# A nanobody against a copper-binding protein from Kouleothrix

The surface covered by this nanobody lay on a copper-binding protein from Kouleothrix, and comprised one face of a helix and the loops beside it, which mixed glutamates with hydrophobic side chains. Every structure and every effect on binding described here came from computation rather than measurement.

The target sequence: METEQLLVPEISCNHCVRAISDAVNALPGVQLVTVDLAGKTVRVAHDRRTDLAAIMGAINEAGYEEIAVLT

The starting nanobody: QVQLQESGGGLVQAGDSLRLSCTTSGSTFSSYTFGWFRQAPGEEREFGASIFSNGYTRYADSVKGRFTISRDNAKNTVYLQMNSLKAEDTAVYYCAAVRGLFTSREESYDYWGQGTQVTVSS

Modelled complex:
């Protein structure tokens, strides 16, 4: 079980939160997705069926083109 | 500070391949995102490809499947392998860098190279 924390500066509204949650939850092995609108962060708990690259890809495909990895 | 130098540009025929290199100097290559952008005569500069510190990549639709960005942290070098070149790929190609942020947005990049000319004749 691993946890990723990402900054997604383009998050601006509850539609962003839902879009990112839906896209990341569609990946295999995702256990929990928490999107913080105020902090513009995405936290993802996942197992070995997915990885950071796949999570970043899902966020990009949802239309969010800027991502920083926090720690 | 980061300084970037592109190389490998030149004149080639449509259908050919070409590999561009971007050598960095300065500190902390491994923490930077690198991007390749290009500018055709009379056009605005456009995104081509980017590579994050962990190796994740993104491509503009116009080059996807034909171009491959890669990085060699031991050599402080970023590459752009360009295959199946077309006349519309003719441009000055720029290497750019920004720390910590994966982005395809030109305005987010802090450091830029001087550019290298690629000319594809039909």
């Amino acid at each position: 079980m691993e946890t990723e924390q990402l900054l997604v500066p383009e998050i601006s509204c509850n539609h962003c939160v839902r879009a990112i949650s839906d896209a990341v939850n569609a990946l295999p092995g995702v256990q929990l997705v928490t999107v913080d609108l105020a902090g513009k962060t995405v936290r993802v708990a996942h197992d070995r069926r997915t990885d950071l690259a796949a999570i970043m890809g899902a966020i990009n495909e949802a239309g969010y083109e800027e991502i920083a990895v926090l720690t | 500070q980061v300084q970037l130098q592109e190389s490998g540009g030149g004149l080639v025929q449509a259908g050919d391949s070409l590999r561009l290199s971007c050598t960095t100097s300065g500190s902390t290559f491994s923490s930077y995102t690198f991007g390749w952008f290009r500018q055709a005569p009379g056009e605005e500069r456009e995104f081509g490809a980017s590579i994050f510190s962990n190796g994740y990549t993104r491509y503009a639709d116009s080059v996807k499947g034909r171009f491959t960005i890669s990085r060699d942290n031991a050599k402080n070098t970023v590459y752009l392998q360009m295959n199946s070149l077309k006349a519309e790929d003719t441009a000055v190609y720029y290497c750019a860098a920004v720390r910590g942020l994966f982005t395809s947005r030109e305005e987010s990049y802090d450091y830029w190279g001087q550019g290298t000319q690629v000319t594809v004749s039909s």

Residues were numbered sequentially along each chain, not by an antibody scheme. At the outset, the binder's CDR2 lay across the helix, with Tyr56 against target Ala53, Met56, Gly57 and Asn60, and Phe52 against target Met56 and Val69. CDR3 ran along the target loop from Glu65 to Ile67 and also reached Glu10. Each round mutated the current lead, the best design up to that point.

## CDR2 and the helix face

In round 1, the binder bearing Ser53Trp/Tyr56Phe/Arg58Lys was predicted to outperform the starting design and became the current lead. Trp53 leaned on target Val69, where serine had made no lasting contact. Phe56 kept tyrosine's seat on the helix but lost its hydrogen bond to target Asn60, while Lys58 formed one with that same residue. The added hydrophobic contact may have helped, but the credit could not be divided.

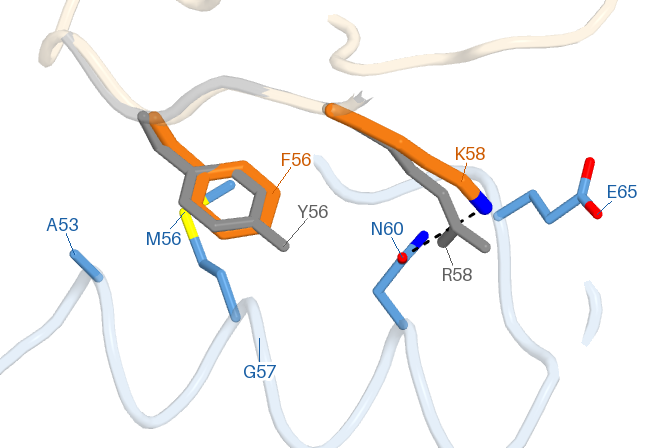
Tyr56Phe and Arg58Lys near target Ala53, Met56, Gly57 and Asn60, with old side chains in gray, new ones in orange and target residues in blue. Dashes in these pictures mark polar contacts in a single prediction; a bond that most other predictions lack is treated as absent in the text.

In round 2, introducing Phe52Leu/Lys58Asp/Phe102Ile sharply lowered predicted affinity, and the complex could not be modelled reliably. Both phenylalanines had rested on target Met56, which smaller side chains might have covered less well. Aspartate also brought negative charge toward an acidic surface.

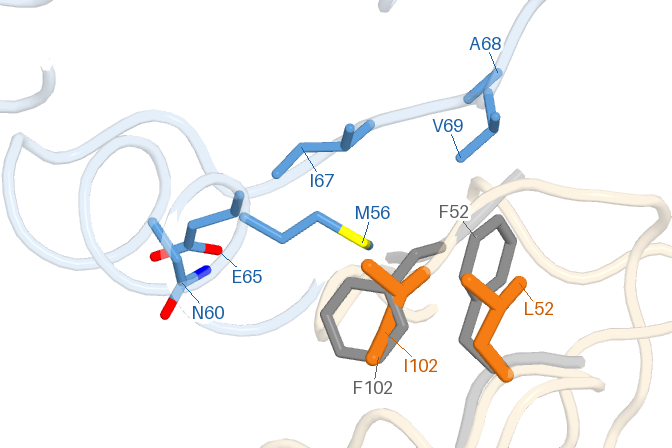
Phe102Ile and Phe52Leu, overlaid on the earlier pose, near target Met56, Ile67 and Val69.

In round 3, with Lys58Arg/Gly100Leu/Phe102Leu included, the binder was expected to fall far below the current lead, and its placement was uncertain. Arginine had already served at position 58 in the starting design, so suspicion fell more on the others: the lost ring beside target Met56, and added bulk where Gly100 had skimmed target Ile67, Ala68 and Val69.

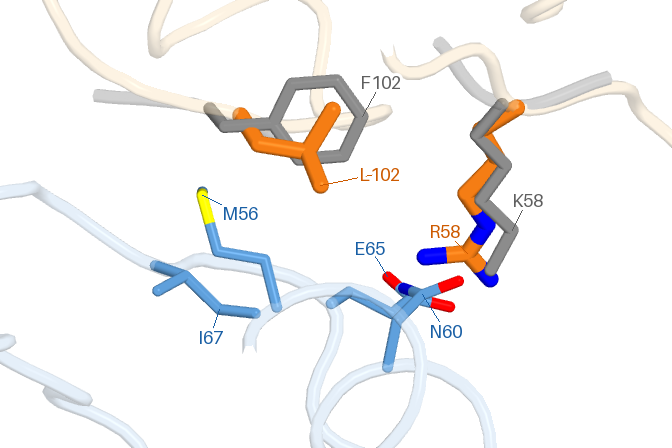
Phe102Leu and Lys58Arg near target Met56, Asn60, Glu65 and Ile67.

## CDR3 and the acidic loops

In round 4, the binder bearing Gly100Glu/Leu101Ala/Arg105Tyr did far worse in the predictions, with no dependable binding mode. Leu101 had lain against target Glu66 and Ile67, and Arg105 had formed a salt bridge with target Glu10. Trimming the first, neutralizing the second and adding an acid could each have contributed.

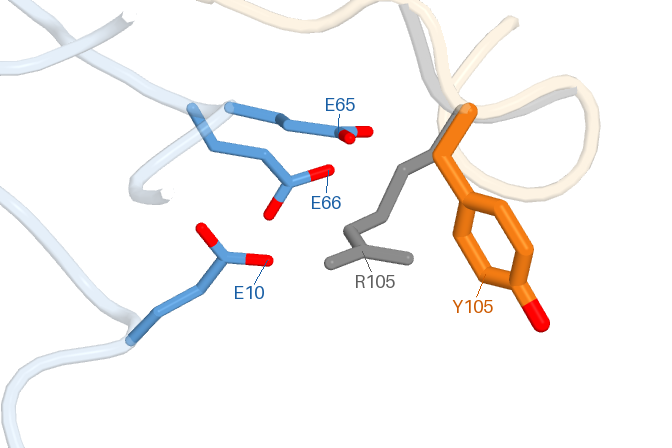
Arg105Tyr, overlaid on the earlier pose, near target Glu10, Glu65 and Glu66.

In round 5, introducing Ser104Ala/Arg105Ile/Ser108Tyr cut computed affinity steeply and left the docking unresolved. Ser104 and Ser108 had hydrogen-bonded to target Glu65 and Glu66, respectively. Carboxylates at an interface generally need polar partners, and this variant altered several at once.

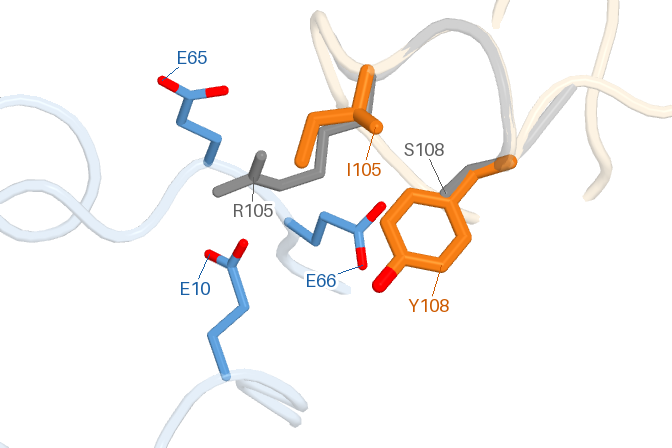
Arg105Ile and Ser108Tyr, overlaid on the earlier pose, near target Glu10, Glu65 and Glu66.

In round 6, as long as Arg105Thr was present, the binder was predicted to trail the current lead by a wide margin. No trustworthy complex emerged, and here a single mutation was responsible. Short, neutral threonine presumably could neither pair with target Glu10 nor lie along Glu66 as arginine had.

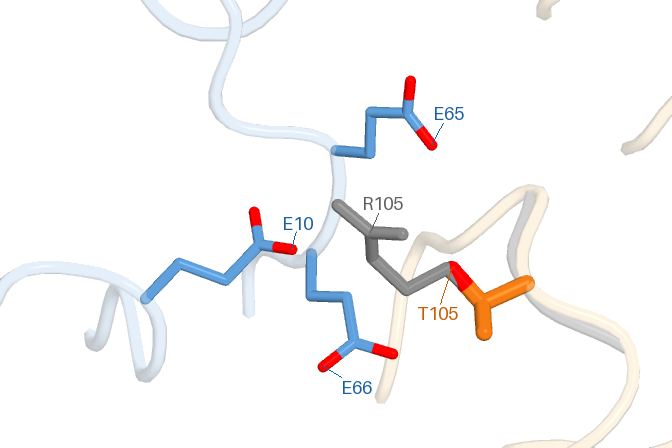
Arg105Thr, overlaid on the earlier pose, near target Glu10, Glu65 and Glu66.

## Around target Met56 and Asn60

In round 7, the binder bearing Lys58Leu fared much worse in the modelling and found no convincing position on the target. Leucine offered carbon for packing but no amine to hydrogen-bond with target Asn60, suggesting that this site needed a long, polar, positively charged side chain.

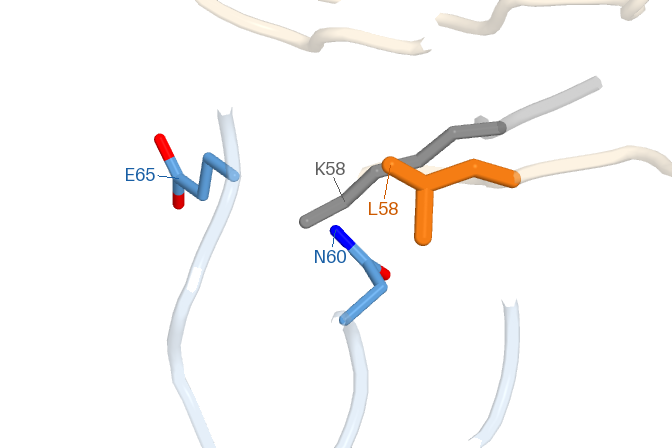
Lys58Leu near target Asn60 and Glu65.

In round 8, introducing Phe56Leu/Phe102His/Arg105Lys greatly reduced predicted affinity, leaving the interface undefined. Leucine removed the flat ring from the target helix, histidine put polarity beside target Met56, and lysine kept the charge facing target Glu10 with less reach. Which of these mattered could not be separated.

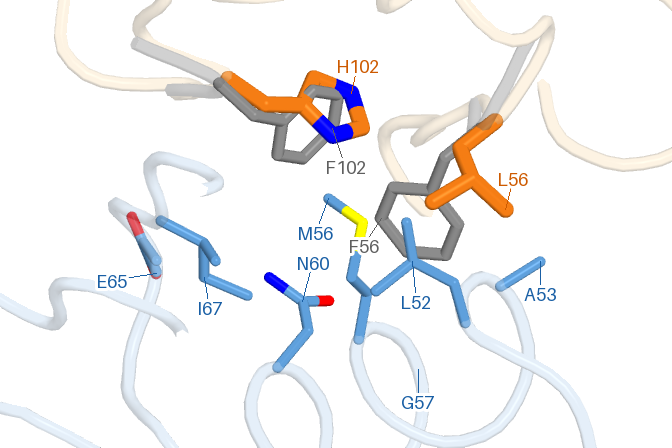
Phe102His and Phe56Leu, overlaid on the earlier pose, near target Ala53, Met56, Gly57, Asn60 and Ile67.

In round 9, with Phe52Tyr/Leu101Pro/Phe102Trp in place, the binder was expected to underperform the current lead badly, and no credible arrangement was found. The backbone of Phe102 had hydrogen-bonded to that of target Ile67. A neighboring proline or a larger ring might have disturbed that pairing, but no mutation could be judged individually.

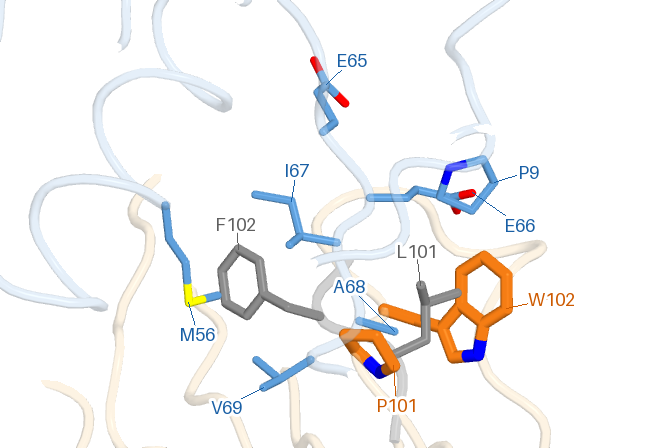
Leu101Pro and Phe102Trp, overlaid on the earlier pose, near target Pro9, Met56, Glu66 and Ile67.

In round 10, the binder bearing Phe56Val/Thr103Asn/Ser108His was computed to be far weaker, with its orientation in doubt. Valine probably covered less of the helix around target Ala53 and Gly57. The other mutations replaced small hydroxyl side chains that had hydrogen-bonded to target Glu66, and remaining polar did not rescue the combination.

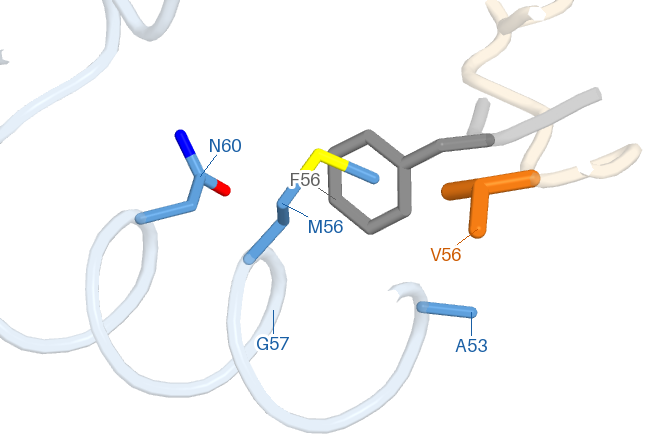
Phe56Val near target Ala53, Met56, Gly57 and Asn60.

## The loop from target Glu65 to Val69

In round 11, introducing Phe102Trp alone caused a large drop in predicted affinity and gave no reliable structure. This mutation could therefore have sufficed to explain round 9. Since smaller and more polar replacements had also fared poorly, albeit in combinations, the space by target Met56 and Ile67 seemed closely matched to phenylalanine.

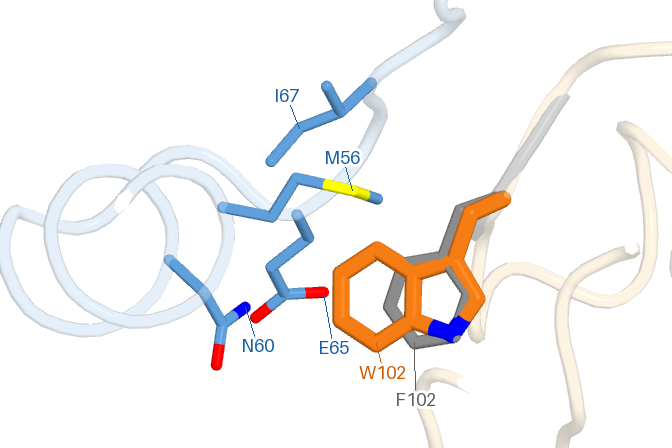
Phe102Trp near target Met56, Asn60, Glu65 and Ile67.

In round 12, with Gly100Lys/Leu101Arg/Thr103Ile included, the binder was predicted to lag far behind the current lead and could not be placed with confidence. Positive charge might have seemed suited to an acidic target, but here it sat beside hydrophobic target Ile67. Isoleucine also removed the hydroxyl that had engaged target Glu66.

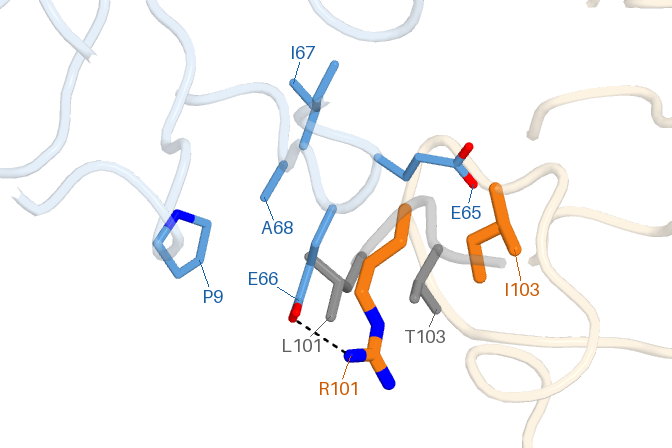
Leu101Arg and Thr103Ile near target Pro9, Glu65, Glu66 and Ile67.

In round 13, the binder bearing Phe52Val fell well short in the predictions, without a settled binding mode. Phenylalanine had spanned target Met56 and Val69. Valine was hydrophobic too, so the likely deficit was the reach and breadth of the ring.

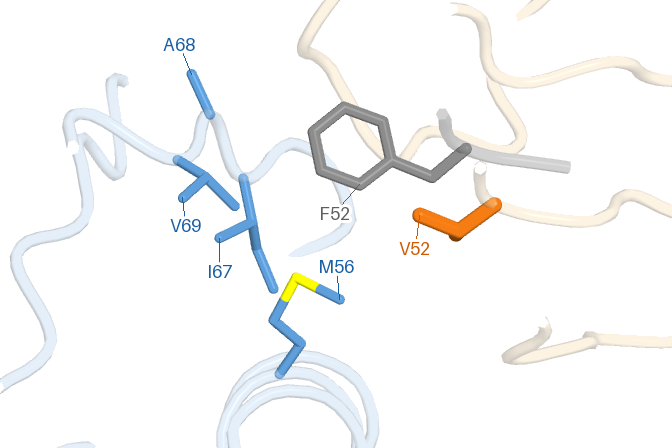
Phe52Val near target Met56, Ile67, Ala68 and Val69.

In round 14, introducing Ser104Ile lowered predicted affinity, though less drastically. Isoleucine still touched target Glu65 but gave up serine's hydrogen bond. Binder Lys58 picked up a salt bridge with target Glu61, which apparently did not offset placing a nonpolar group against a carboxylate.

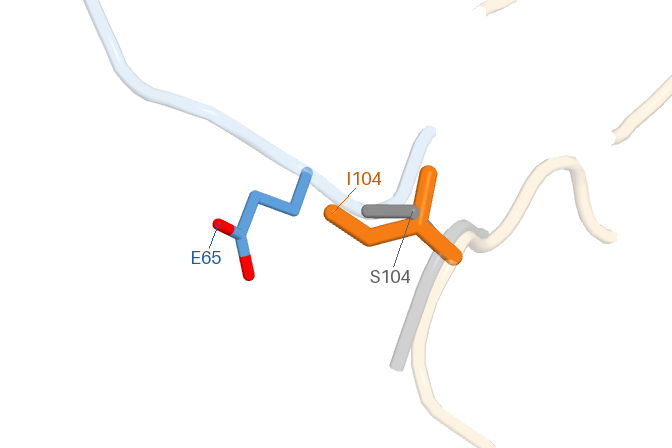
Ser104Ile beside target Glu65.

In round 15, with Phe52Tyr as its only mutation, the binder was predicted to outbind the current lead, and took its place. The ring stayed against target Met56 and Val69, while the new hydroxyl hydrogen-bonded to the backbone of Val69, a plausible source of the gain. Elsewhere, binder Lys58 formed a salt bridge with target Glu65, and Arg105 settled against that glutamate. In round 9, the accompanying mutations had evidently masked this benefit.

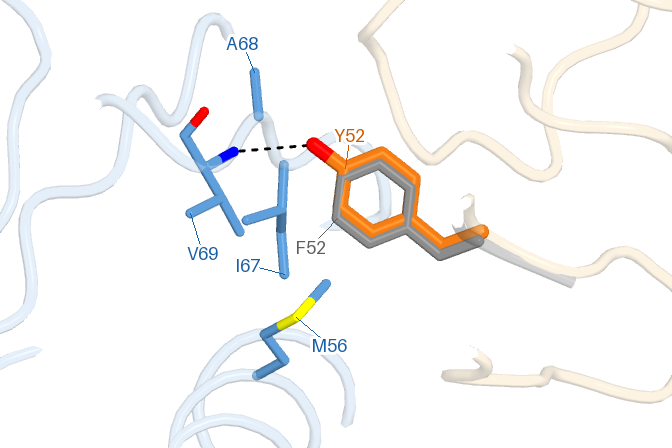
Phe52Tyr near target Met56, Ile67, Ala68 and Val69.

## Where the helix met the loops

In round 16, the binder bearing Tyr52Ser/Leu101Phe/Ser104Arg performed far below the current lead in the modelling, with no clear fit to the target. Serine kept a hydroxyl but lost the ring that had carried it to target Val69. The larger residues may also have crowded Leu101's site by target Pro9, Glu66 and Ile67, and Ser104's by Glu65.

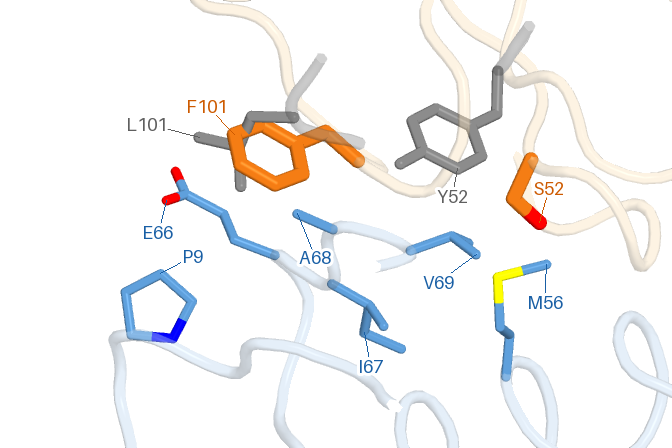
Leu101Phe and Tyr52Ser, overlaid on the earlier pose, near target Pro9, Met56, Ile67 and Val69.

In round 17, introducing Lys58Phe severely weakened predicted binding, and the pose became uncertain. A phenyl ring could replace neither the hydrogen bond to target Asn60 nor the salt bridge to Glu65. As with leucine, hydrophobic bulk appeared a poor substitute for the amine.

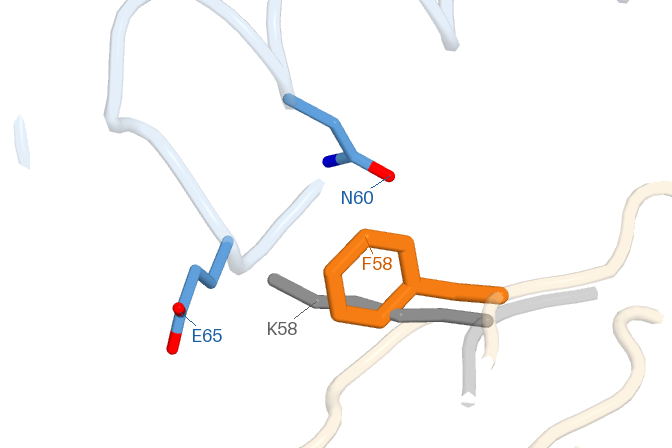
Lys58Phe near target Asn60 and Glu65.

In round 18, with Asn54Gly included, the binder was expected to do far worse than the current lead, and no dependable complex resulted. Asn54 had only brushed target Leu52, Met56 and Val69, so its contacts did not explain the loss. Glycine may have loosened CDR2.

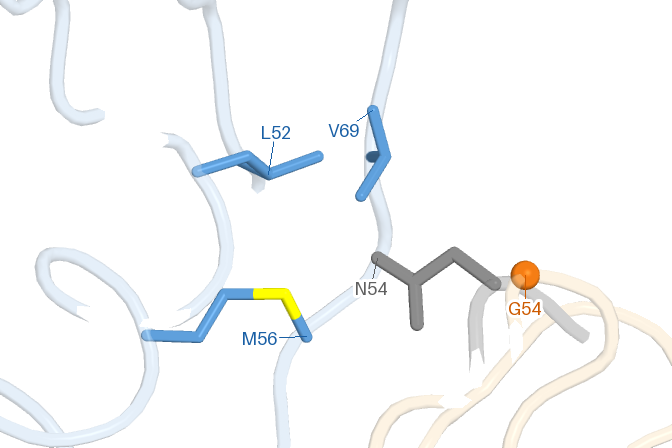
Asn54Gly near target Leu52, Met56 and Val69.

## What this target wanted from a binder

The best design came from round 15 and carried Phe52Tyr/Ser53Trp/Tyr56Phe/Arg58Lys. It was predicted to bind far better than the starting nanobody, although confidence in its modelled interface was only moderate.

The final sequence: QVQLQESGGGLVQAGDSLRLSCTTSGSTFSSYTFGWFRQAPGEEREFGASIYWNGFTKYADSVKGRFTISRDNAKNTVYLQMNSLKAEDTAVYYCAAVRGLFTSREESYDYWGQGTQVTVSS

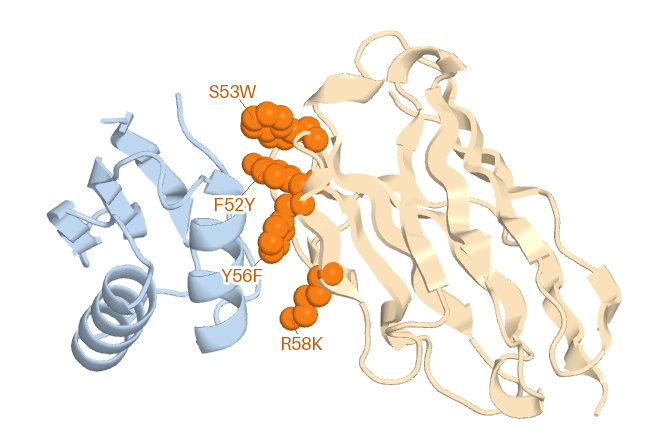
The final complex, with the target in pale blue, the binder in pale orange and side chains differing from the start as orange spheres.

In CDR2, the predictions favored aromatic rings over the target's hydrophobic patch. Tyrosine at binder position 52 covered target Met56 and Val69 and bonded to the Val69 backbone. Trp53 sat against Val69 and Phe56 on the helix, though neither was tested alone. Position 58 suited a long, positive side chain, with lysine reaching target Asn60 and Glu65.

In CDR3, they favored keeping the original residues: Leu101 against target Pro9, Glu66 and Ile67, Phe102 paired backbone to backbone with Ile67, the small hydroxyl side chains of Thr103, Ser104 and Ser108 facing Glu65 and Glu66, and Arg105 bridging Glu10 and Glu65.

The clearest things to avoid, by these predictions, were shrinking binder position 52, enlarging 102 to tryptophan, putting hydrophobic residues at 58 or 104, trading Arg105 for a short neutral residue, and replacing Asn54 with glycine. Substitutions for Gly100 also fared poorly, but only ever appeared alongside other mutations.